A minibinder for a ClpX-type ZB domain-containing protein

The surface covered by the binder spanned helices, strands and short loops of a ClpX-type ZB domain-containing protein from an unclassified Rhizobium. Aromatic and aliphatic side chains lay there among polar and charged ones. Every structure and binding effect described here was computed, and none was measured.

Target sequence: MLFDYGTPYNALRIKHGSRLPEVSWGFTIRVGWYPLVNEMLDRIAKDYPSVRFQRIGALSGWLRLEHSGAPLDANAHMRFRRMIQGFVTQSLVTCEECGSTHADYVDATAYGCGTAMNRTLCADCVRVFEKFVYADRERRRQEFVHDHS

Starting minibinder, 68 residues: MSEEEIIRKLNSANIERIIIKNSEGDLMAVWRLREEDGDRYFVLGDYGELREVSEDELREIVAEFLAA

A model of the two together, with the target as the first chain:
């Protein structure tokens, strides 16, 4: 096999198989949420084995899921929905980059970024994010000065 | 309201996020957006999308969630 077994994505793919999105653009979360999603998929394999995901991604700092195969029974569907919402809600306090459970919402527009850059980060990863944004703004400023000097 | 509009309003200083835990240890989240013409409430849907709910619907959702 050409893929590195040590990569976090390949480990999820090997373990969970067809439950993961078939297309690469369906799986767009950052590595800090991989343990959370692994736990969710473990529960699904055990309790809801016909569920498959078409999307496991991020939207503005929390987990965005699209699935098929949910239980048809109303009570079972309610329990499934509640379980899914629990993991999505947990993503609101889980750092997207490192998985720390001491994370909070980061408004990227405060840094001059679009809302697509909104995310959930712990304090340490916020500092990394800030350094990236400030370095990128300085590079763009340097390019502008050069082009108009 | 489009999802993009909702997200822009979530960056507003007038929003409160509440995470509620039931006796089983499950979590849910509620957002309250205070606007000039009244409060607006949002919950997470099954796909992680925000959906707006009325105060009456929210009360039912929370009561059912806490009863579990």
């Amino acid at each position: 096999m050409l893929f590195d077994y040590g990569t976090p994505y390949n480990a999820l793919r090997i373990k969970h198989g067809s439950r993961l999105p078939e297309v690469s653009w369906g799986f767009t979360i950052r590595v800090g949420w991989y343990p959370l999603v692994n736990e969710m998929l473990d529960r699904i394999a055990k309790d809801y084995p016909s569920v498959r995901f078409q999307r496991i991604g991020a939207l503005s700092g929390w987990l965005r899921l699209e699935h098929s195969g949910a239980p048809l029974d109303a009570n079972a569907h309610m329990r499934f929905r509640r379980m899914i919402q629990g993991f999505v809600t947990q993503s609101l306090v889980t750092c997207e980059e490192c998985g720390s459970t001491h994370a909070d919402y980061v408004d990227a527009t405060a840094y001059g970024c679009g809302t697509a850059m909104n995310r959930t980060l712990c304090a340490d990863c916020v500092r990394v994010f800030e350094k990236f944004v400030y370095a990128d703004r300085e590079r763009r400023r340097q390019e502008f000065v050069h082009d108009h000097s | 309201m489009s999802e993009e509009e909702i997200i822009r309003k979530l960056n507003s200083a007038n929003i409160e996020r509440i995470i509620i835990k039931n006796s089983e240890g499950d979590l849910m989240a509620v957002w309250r957006l205070r606007e000039e013409d009244g409060d607006r409430y949002f919950v997470l849907g099954d796909y992680g999308e925000l959906r707006e709910v009325s105060e009456d619907e929210l009360r039912e959702i929370v009561a059912e969630f806490l009863a579990a």

The starting binder could not be placed on the target with confidence. Each design was made from the best one so far, called the parent, and compared with it.

I7M, in the binder's first helix, made no real difference to predicted binding. The methionine was modelled against the target's S60 and W62, but the isoleucine had no reliable placement for comparison. The starting binder remained the parent.

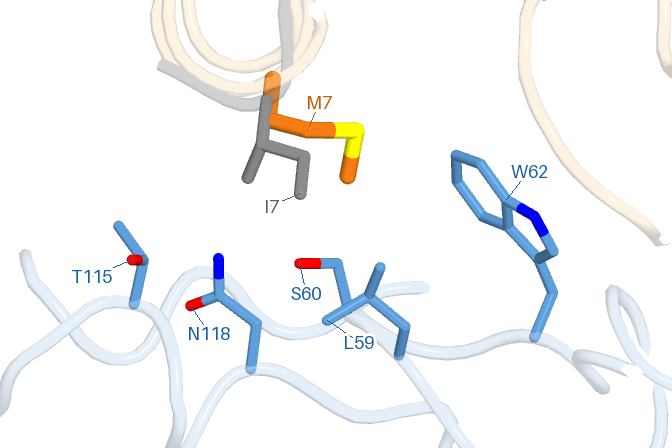
I7M near the target's L59, S60, W62 and T115, with the old side chain gray, the new one orange and target residues blue. The close-ups each come from a single predicted structure, whose polar contacts are dashed; a bond that most other predictions lack is treated as absent in the text.

The L44P variant, altered in the binder's third strand, was predicted to bind less tightly than the parent. Neither had a dependable pose, so no contact could explain this. Proline lacks a backbone NH and may have disturbed the strand.

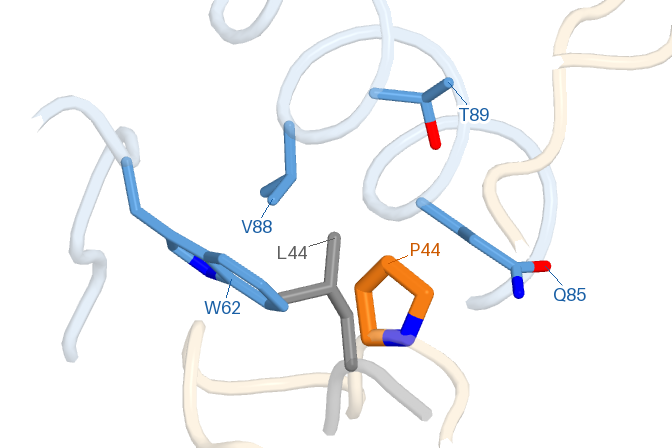
L44P with the target's W62, Q85, V88 and T89.

E64Q, in the binder's second helix, placed the design about level with the parent in predicted binding. It removed a negative charge while preserving the side chain's shape. The pose stayed uncertain, and the mutation was not kept.

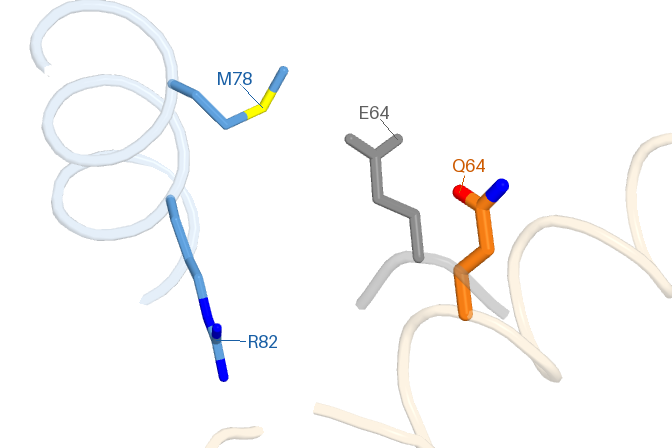
E64Q with the target's M78 and R82.

Introducing R17H+I19E into the binder's first strand gave looser predicted binding. The pair shortened a basic side chain and put a charge in place of a hydrophobic one. With no trustworthy pose before or after, neither contacts nor individual effects could be assigned.

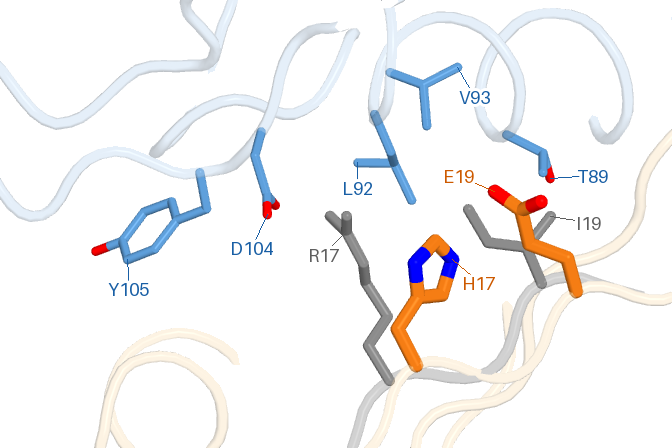
R17H+I19E with the target's T89, L92, V93 and D104.

With N22Y, also in the first strand, the binder far outperformed the parent in the predictions. A credible pose emerged, with the tyrosine against the target's R82. An aromatic ring offers arginine a broad face that asparagine lacks, which may have helped settle the binder. This design became the parent.

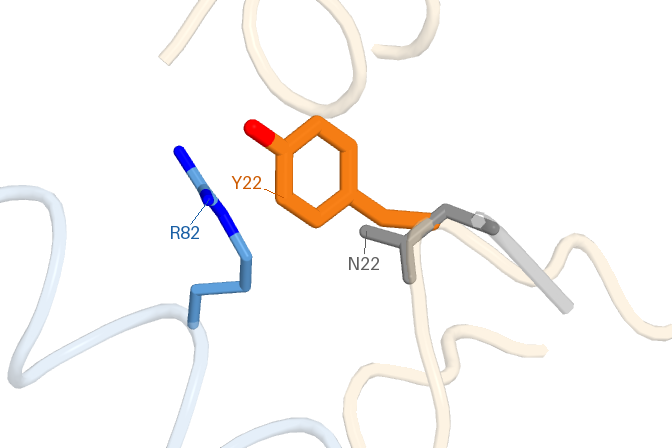
N22Y with the target's R82.

E49K, in the binder's fourth strand, made predicted binding worse. The glutamate had only grazed the target's R64, whereas the lysine lay against it, plausibly bringing like charges too close. The binder's Y47 gained packing on the target's L65 and I84, but its I7 left the target's W62 and T115, and its N11 lost a hydrogen bond to the target's D107.

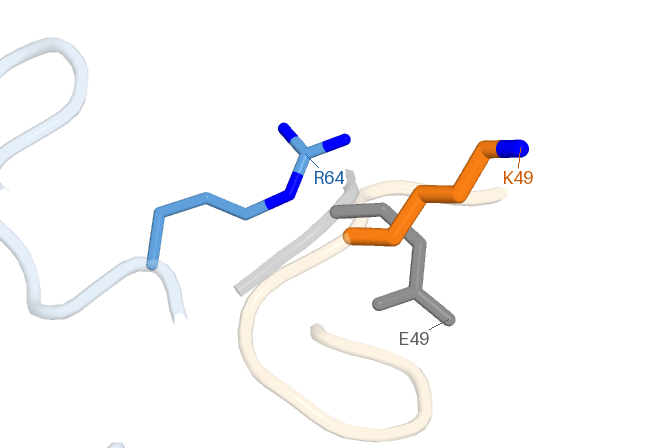
E49K with the target's R64.

The L44N variant was predicted to bind far less tightly than the parent. The binder's leucine had rested on the target's W62, V88 and L92, while its backbone hydrogen-bonded to the target's Q85. With asparagine there was no reliable pose. A short polar amide was probably a poor partner for this hydrophobic patch.

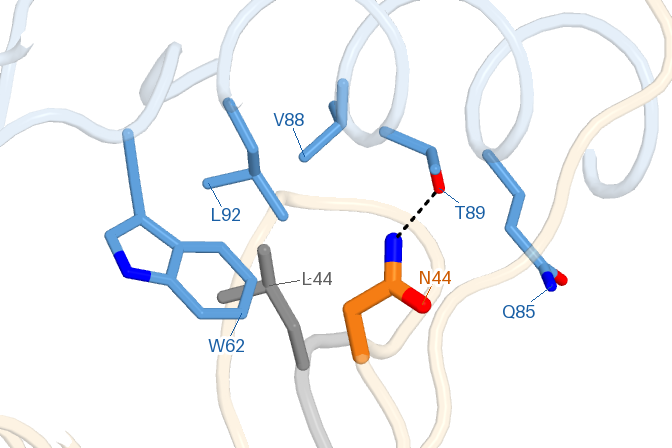
L44N with the target's W62, Q85, V88 and L92.

L10Y, in the binder's first helix, put predicted binding far below that of the parent. The leucine had packed against the target's W62 and Y105, and the variant could not be placed confidently. Although both neighbors were aromatic, the space beside them may have suited the shape of leucine better than a long, rigid ring.

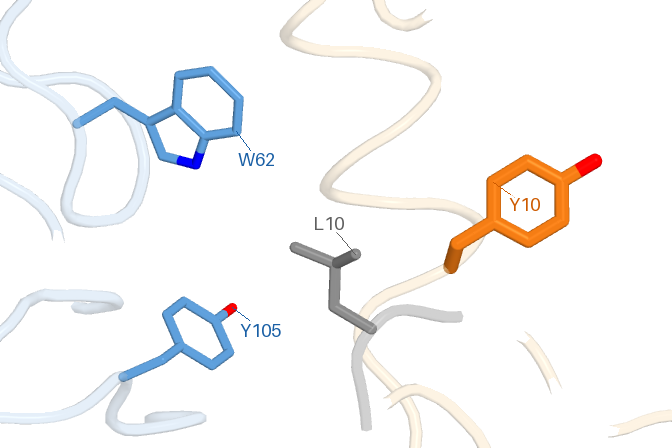
L10Y with the target's W62 and Y105.

Introducing A68S at the binder's C-terminus led to tighter predicted binding. The alanine had touched the target's M78 and accepted a backbone hydrogen bond from the target's R82. The serine gave up the M78 contact and was also hydrogen-bonded to R82, while the binder's L44 lost its backbone bond to the target's Q85. A small polar residue may have suited the arginine better, although the contacts alone did not account for the gain. A68S was carried forward.

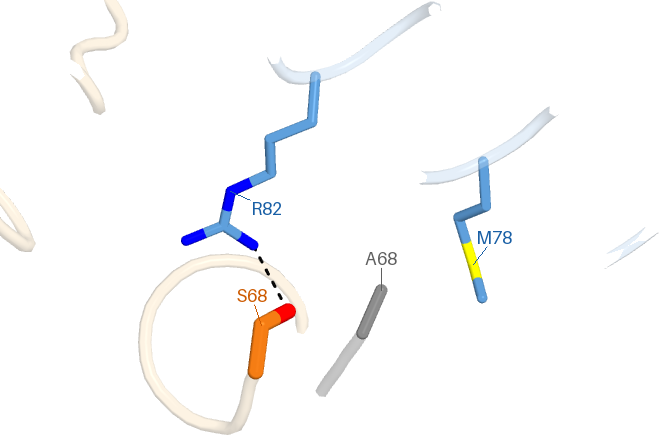
A68S with the target's M78 and R82.

With D46E+L50I, in a binder loop and the fourth strand, the design was predicted to outperform the parent by a wide margin. Like the aspartate, the glutamate packed on the target's R81 and Q85 and formed a salt bridge with R81. The isoleucine kept the leucine's contact with the target's W62. Elsewhere, the binder's N11 gained a hydrogen bond to the target's Y105. Such similar contacts suggested a subtle improvement in fit, which could not be credited to either mutation alone. Both entered the parent.

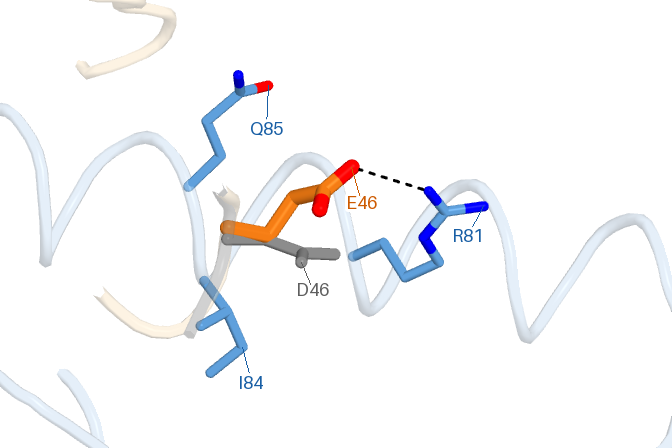
D46E with the target's R81, I84 and Q85.

D26Y, in the binder's second strand, weakened predicted binding. The tyrosine still lay against the target's R82 but could not form the aspartate's salt bridge. The binder's F65 also lost its packing and backbone hydrogen bond with R82, and its Y47 left the target's I84, although its L44 regained the bond to the target's Q85. At this position, charge pairing with the arginine seemed more useful than a ring.

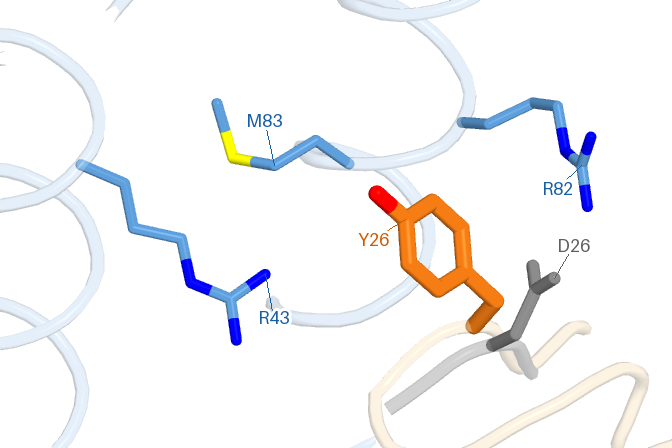
D26Y with the target's R43, R82 and M83.

The E3S+D26G variant was expected to bind far less tightly than the parent. In the first helix, the binder's E3 had touched the target's L59 and formed a salt bridge with its R64, while the binder's D26 had paired with the target's R82. The variant lacked both acids and had no dependable pose. Losing two salt bridges was a likely cause, though their shares could not be separated, and glycine may also have loosened the strand.

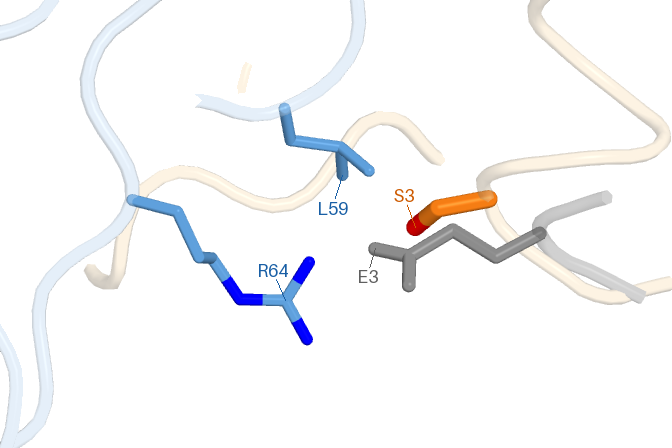
E3S, laid onto the parent's pose, with the target's L59 and R64.

L10I+S68Y, in the first helix and at the C-terminus, placed the binder below the parent in predicted binding. The isoleucine still met the target's W62. The tyrosine packed on the target's M78 and R82 but lacked the serine's hydrogen bond to R82. The binder's G48 gained a backbone bond to the target's R64, while its I7 and Y47 lost contact with the target's L59 and I84, respectively. Either the lost hydrogen bond or the altered branching at binder position 10 could have contributed.

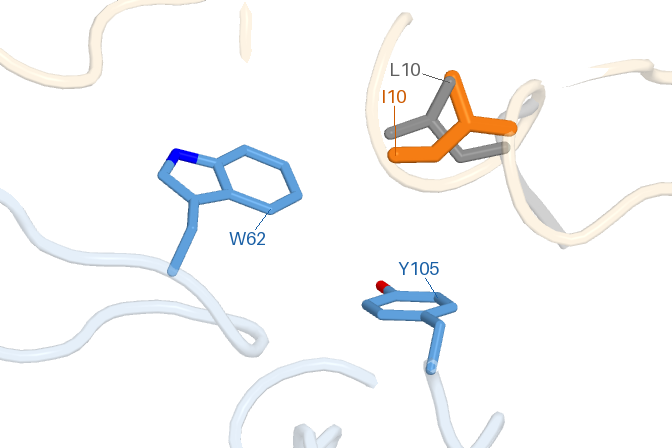
L10I with the target's W62 and Y105.

Introducing L44K produced far looser predicted binding. The binder's leucine had sat against the target's W62, V88 and L92, and with lysine no convincing pose remained. Despite its long hydrocarbon stem, lysine would bring a charge to this nonpolar patch, probably at a high cost in lost hydration.

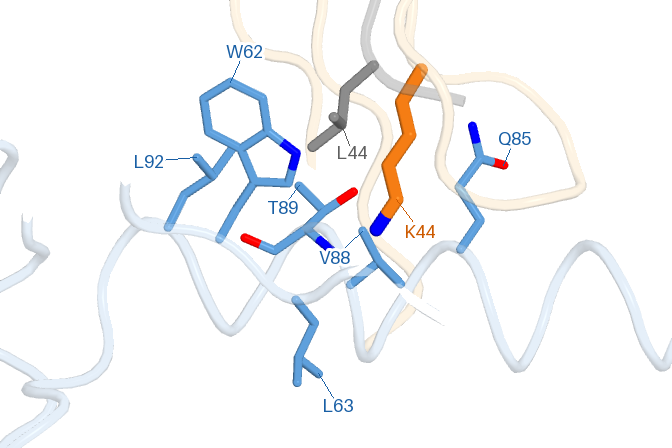
L44K, laid onto the parent's pose, with the target's W62, V88 and L92.

With I7K, the binder fell far short of the parent in the predictions. The isoleucine had packed on the target's L59, S60 and T115. The lysine lay on the target's S60 and W62, with its charge close to the target's R64, and the binder's N11 lost its hydrogen bond to the target's Y105. Since neutral methionine had made little difference in the starting binder, repulsion was a more plausible cause than side-chain length.

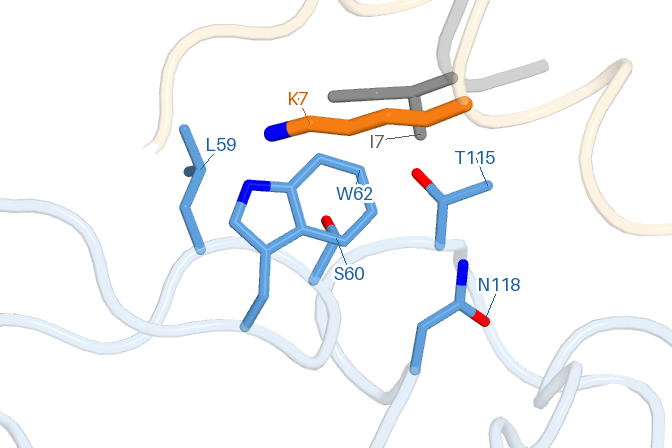
I7K with the target's L59, S60, W62 and T115.

G48N, in the binder's fourth strand, made predicted binding much worse. The glycine backbone had hydrogen-bonded to the target's W62, whereas the asparagine lay against the target's V88 in a shifted pose. The binder's E4, I19 and W31 found new contacts with the target's T115, T89 and W62, respectively. However, its L10 left W62, and its N11 lost hydrogen bonds to the target's Y105 and D107. The original arrangement probably depended on glycine's small size or backbone freedom.

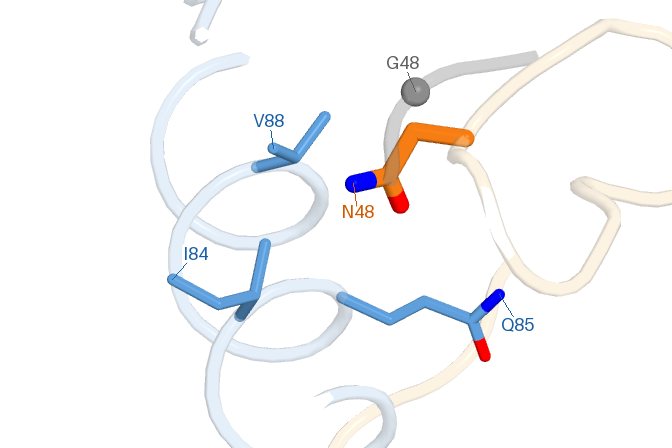
G48N, with the parent laid onto the new pose, beside the target's I84, Q85 and V88.

The R17Y+Y47T variant was predicted to bind far less tightly than the parent. The binder's R17, in the first strand, had packed on the target's L92 and formed a salt bridge with its D104. The binder's Y47, in a loop, had lain against the target's H67 and I84 and made a backbone-to-backbone hydrogen bond with its L65. The variant could not be placed reliably. Tyrosine could not replace the charge, and threonine was presumably too small to replace the ring, but either loss might have dominated.

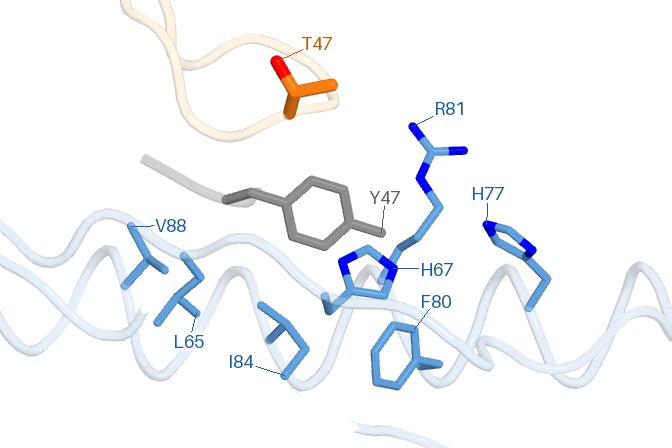
Y47T, laid onto the parent's pose, with the target's L65, H67, F80 and I84.

E46V, in the same binder loop, lifted predicted binding above that of the parent. The valine gave up the salt bridge to the target's R81, kept the packing on R81 and Q85, and added contact with the target's I84. Nonpolar packing against the isoleucine and the stems of its neighbors was apparently worth more here than the ion pair that both acids had offered. This design became the parent.

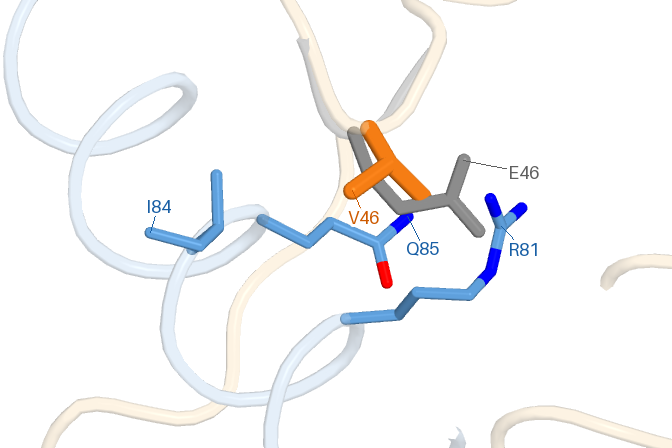
E46V with the target's R81, I84 and Q85.

Introducing L44F resulted in much looser predicted binding. The phenylalanine met the same target residues as the leucine, W62, V88 and L92. Elsewhere, the binder's I19 gained contact with the target's T89, but its I7 left the target's S60, its N11 lost the hydrogen bond to the target's D107, and its L27 lost a backbone bond to T89. The larger ring may have pushed the surfaces out of register, suggesting that this site required leucine's shape as well as its hydrophobicity.

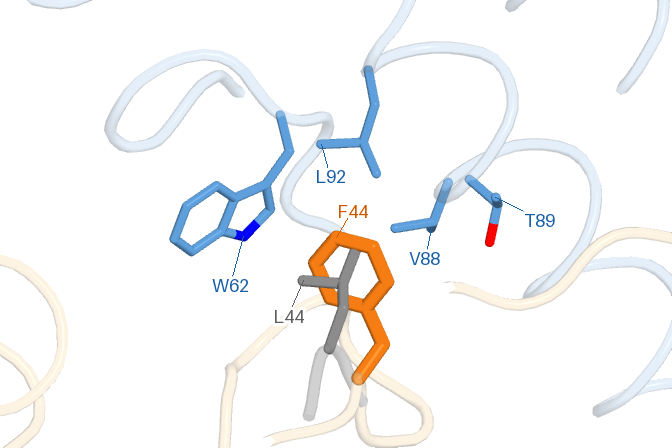
L44F with the target's W62, V88, T89 and L92.

The best design carried N22Y+D46V+L50I+A68S. It had a confidently modelled interface and was predicted to bind far better than the starting binder.

Final sequence: MSEEEIIRKLNSANIERIIIKYSEGDLMAVWRLREEDGDRYFVLGVYGEIREVSEDELREIVAEFLAS

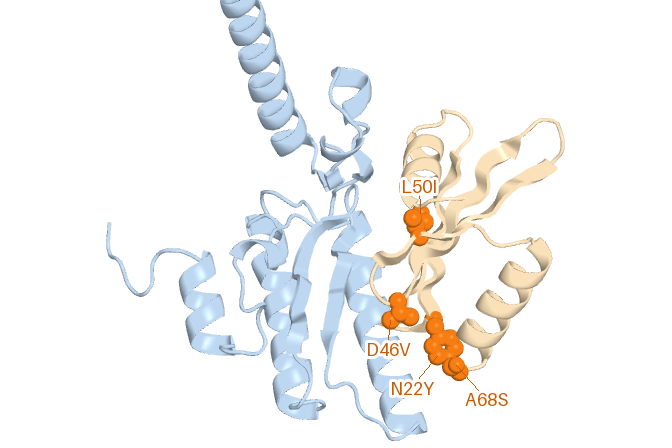
The final complex, with the target pale blue, the binder pale orange and side chains that differ from the start as orange spheres.

The predictions favored a closely fitted hydrophobic center over the target's W62, V88 and L92. The binder's L44 touched all three, supported by its L10 and I50 on W62 and its I19 and W31 on L92. Proline, asparagine, lysine and phenylalanine were all disfavored at binder position 44, as were tyrosine at 10 and asparagine in place of glycine at 48. Near the target's I84, the models preferred valine to an acid at binder position 46, and the binder's Y47 supplied a ring against the target's L65, H67, F80 and I84.

Around this center, the predictions favored complementary polar groups. The binder's E3 paired with the target's R64, its R17 with the target's D104, and its N11 with the target's Y105 and D107, although E3 and R17 were changed only alongside other mutations and N11 was never varied. The target's R82 was best served by aspartate at binder position 26 and serine at 68. Tyrosine was favored at binder position 22, even though its early contact with R82 was not among those of the final model. The predictions argued against lysine at binder positions 7 and 49, near the target's R64, and against added bulk where a smaller side chain already fitted.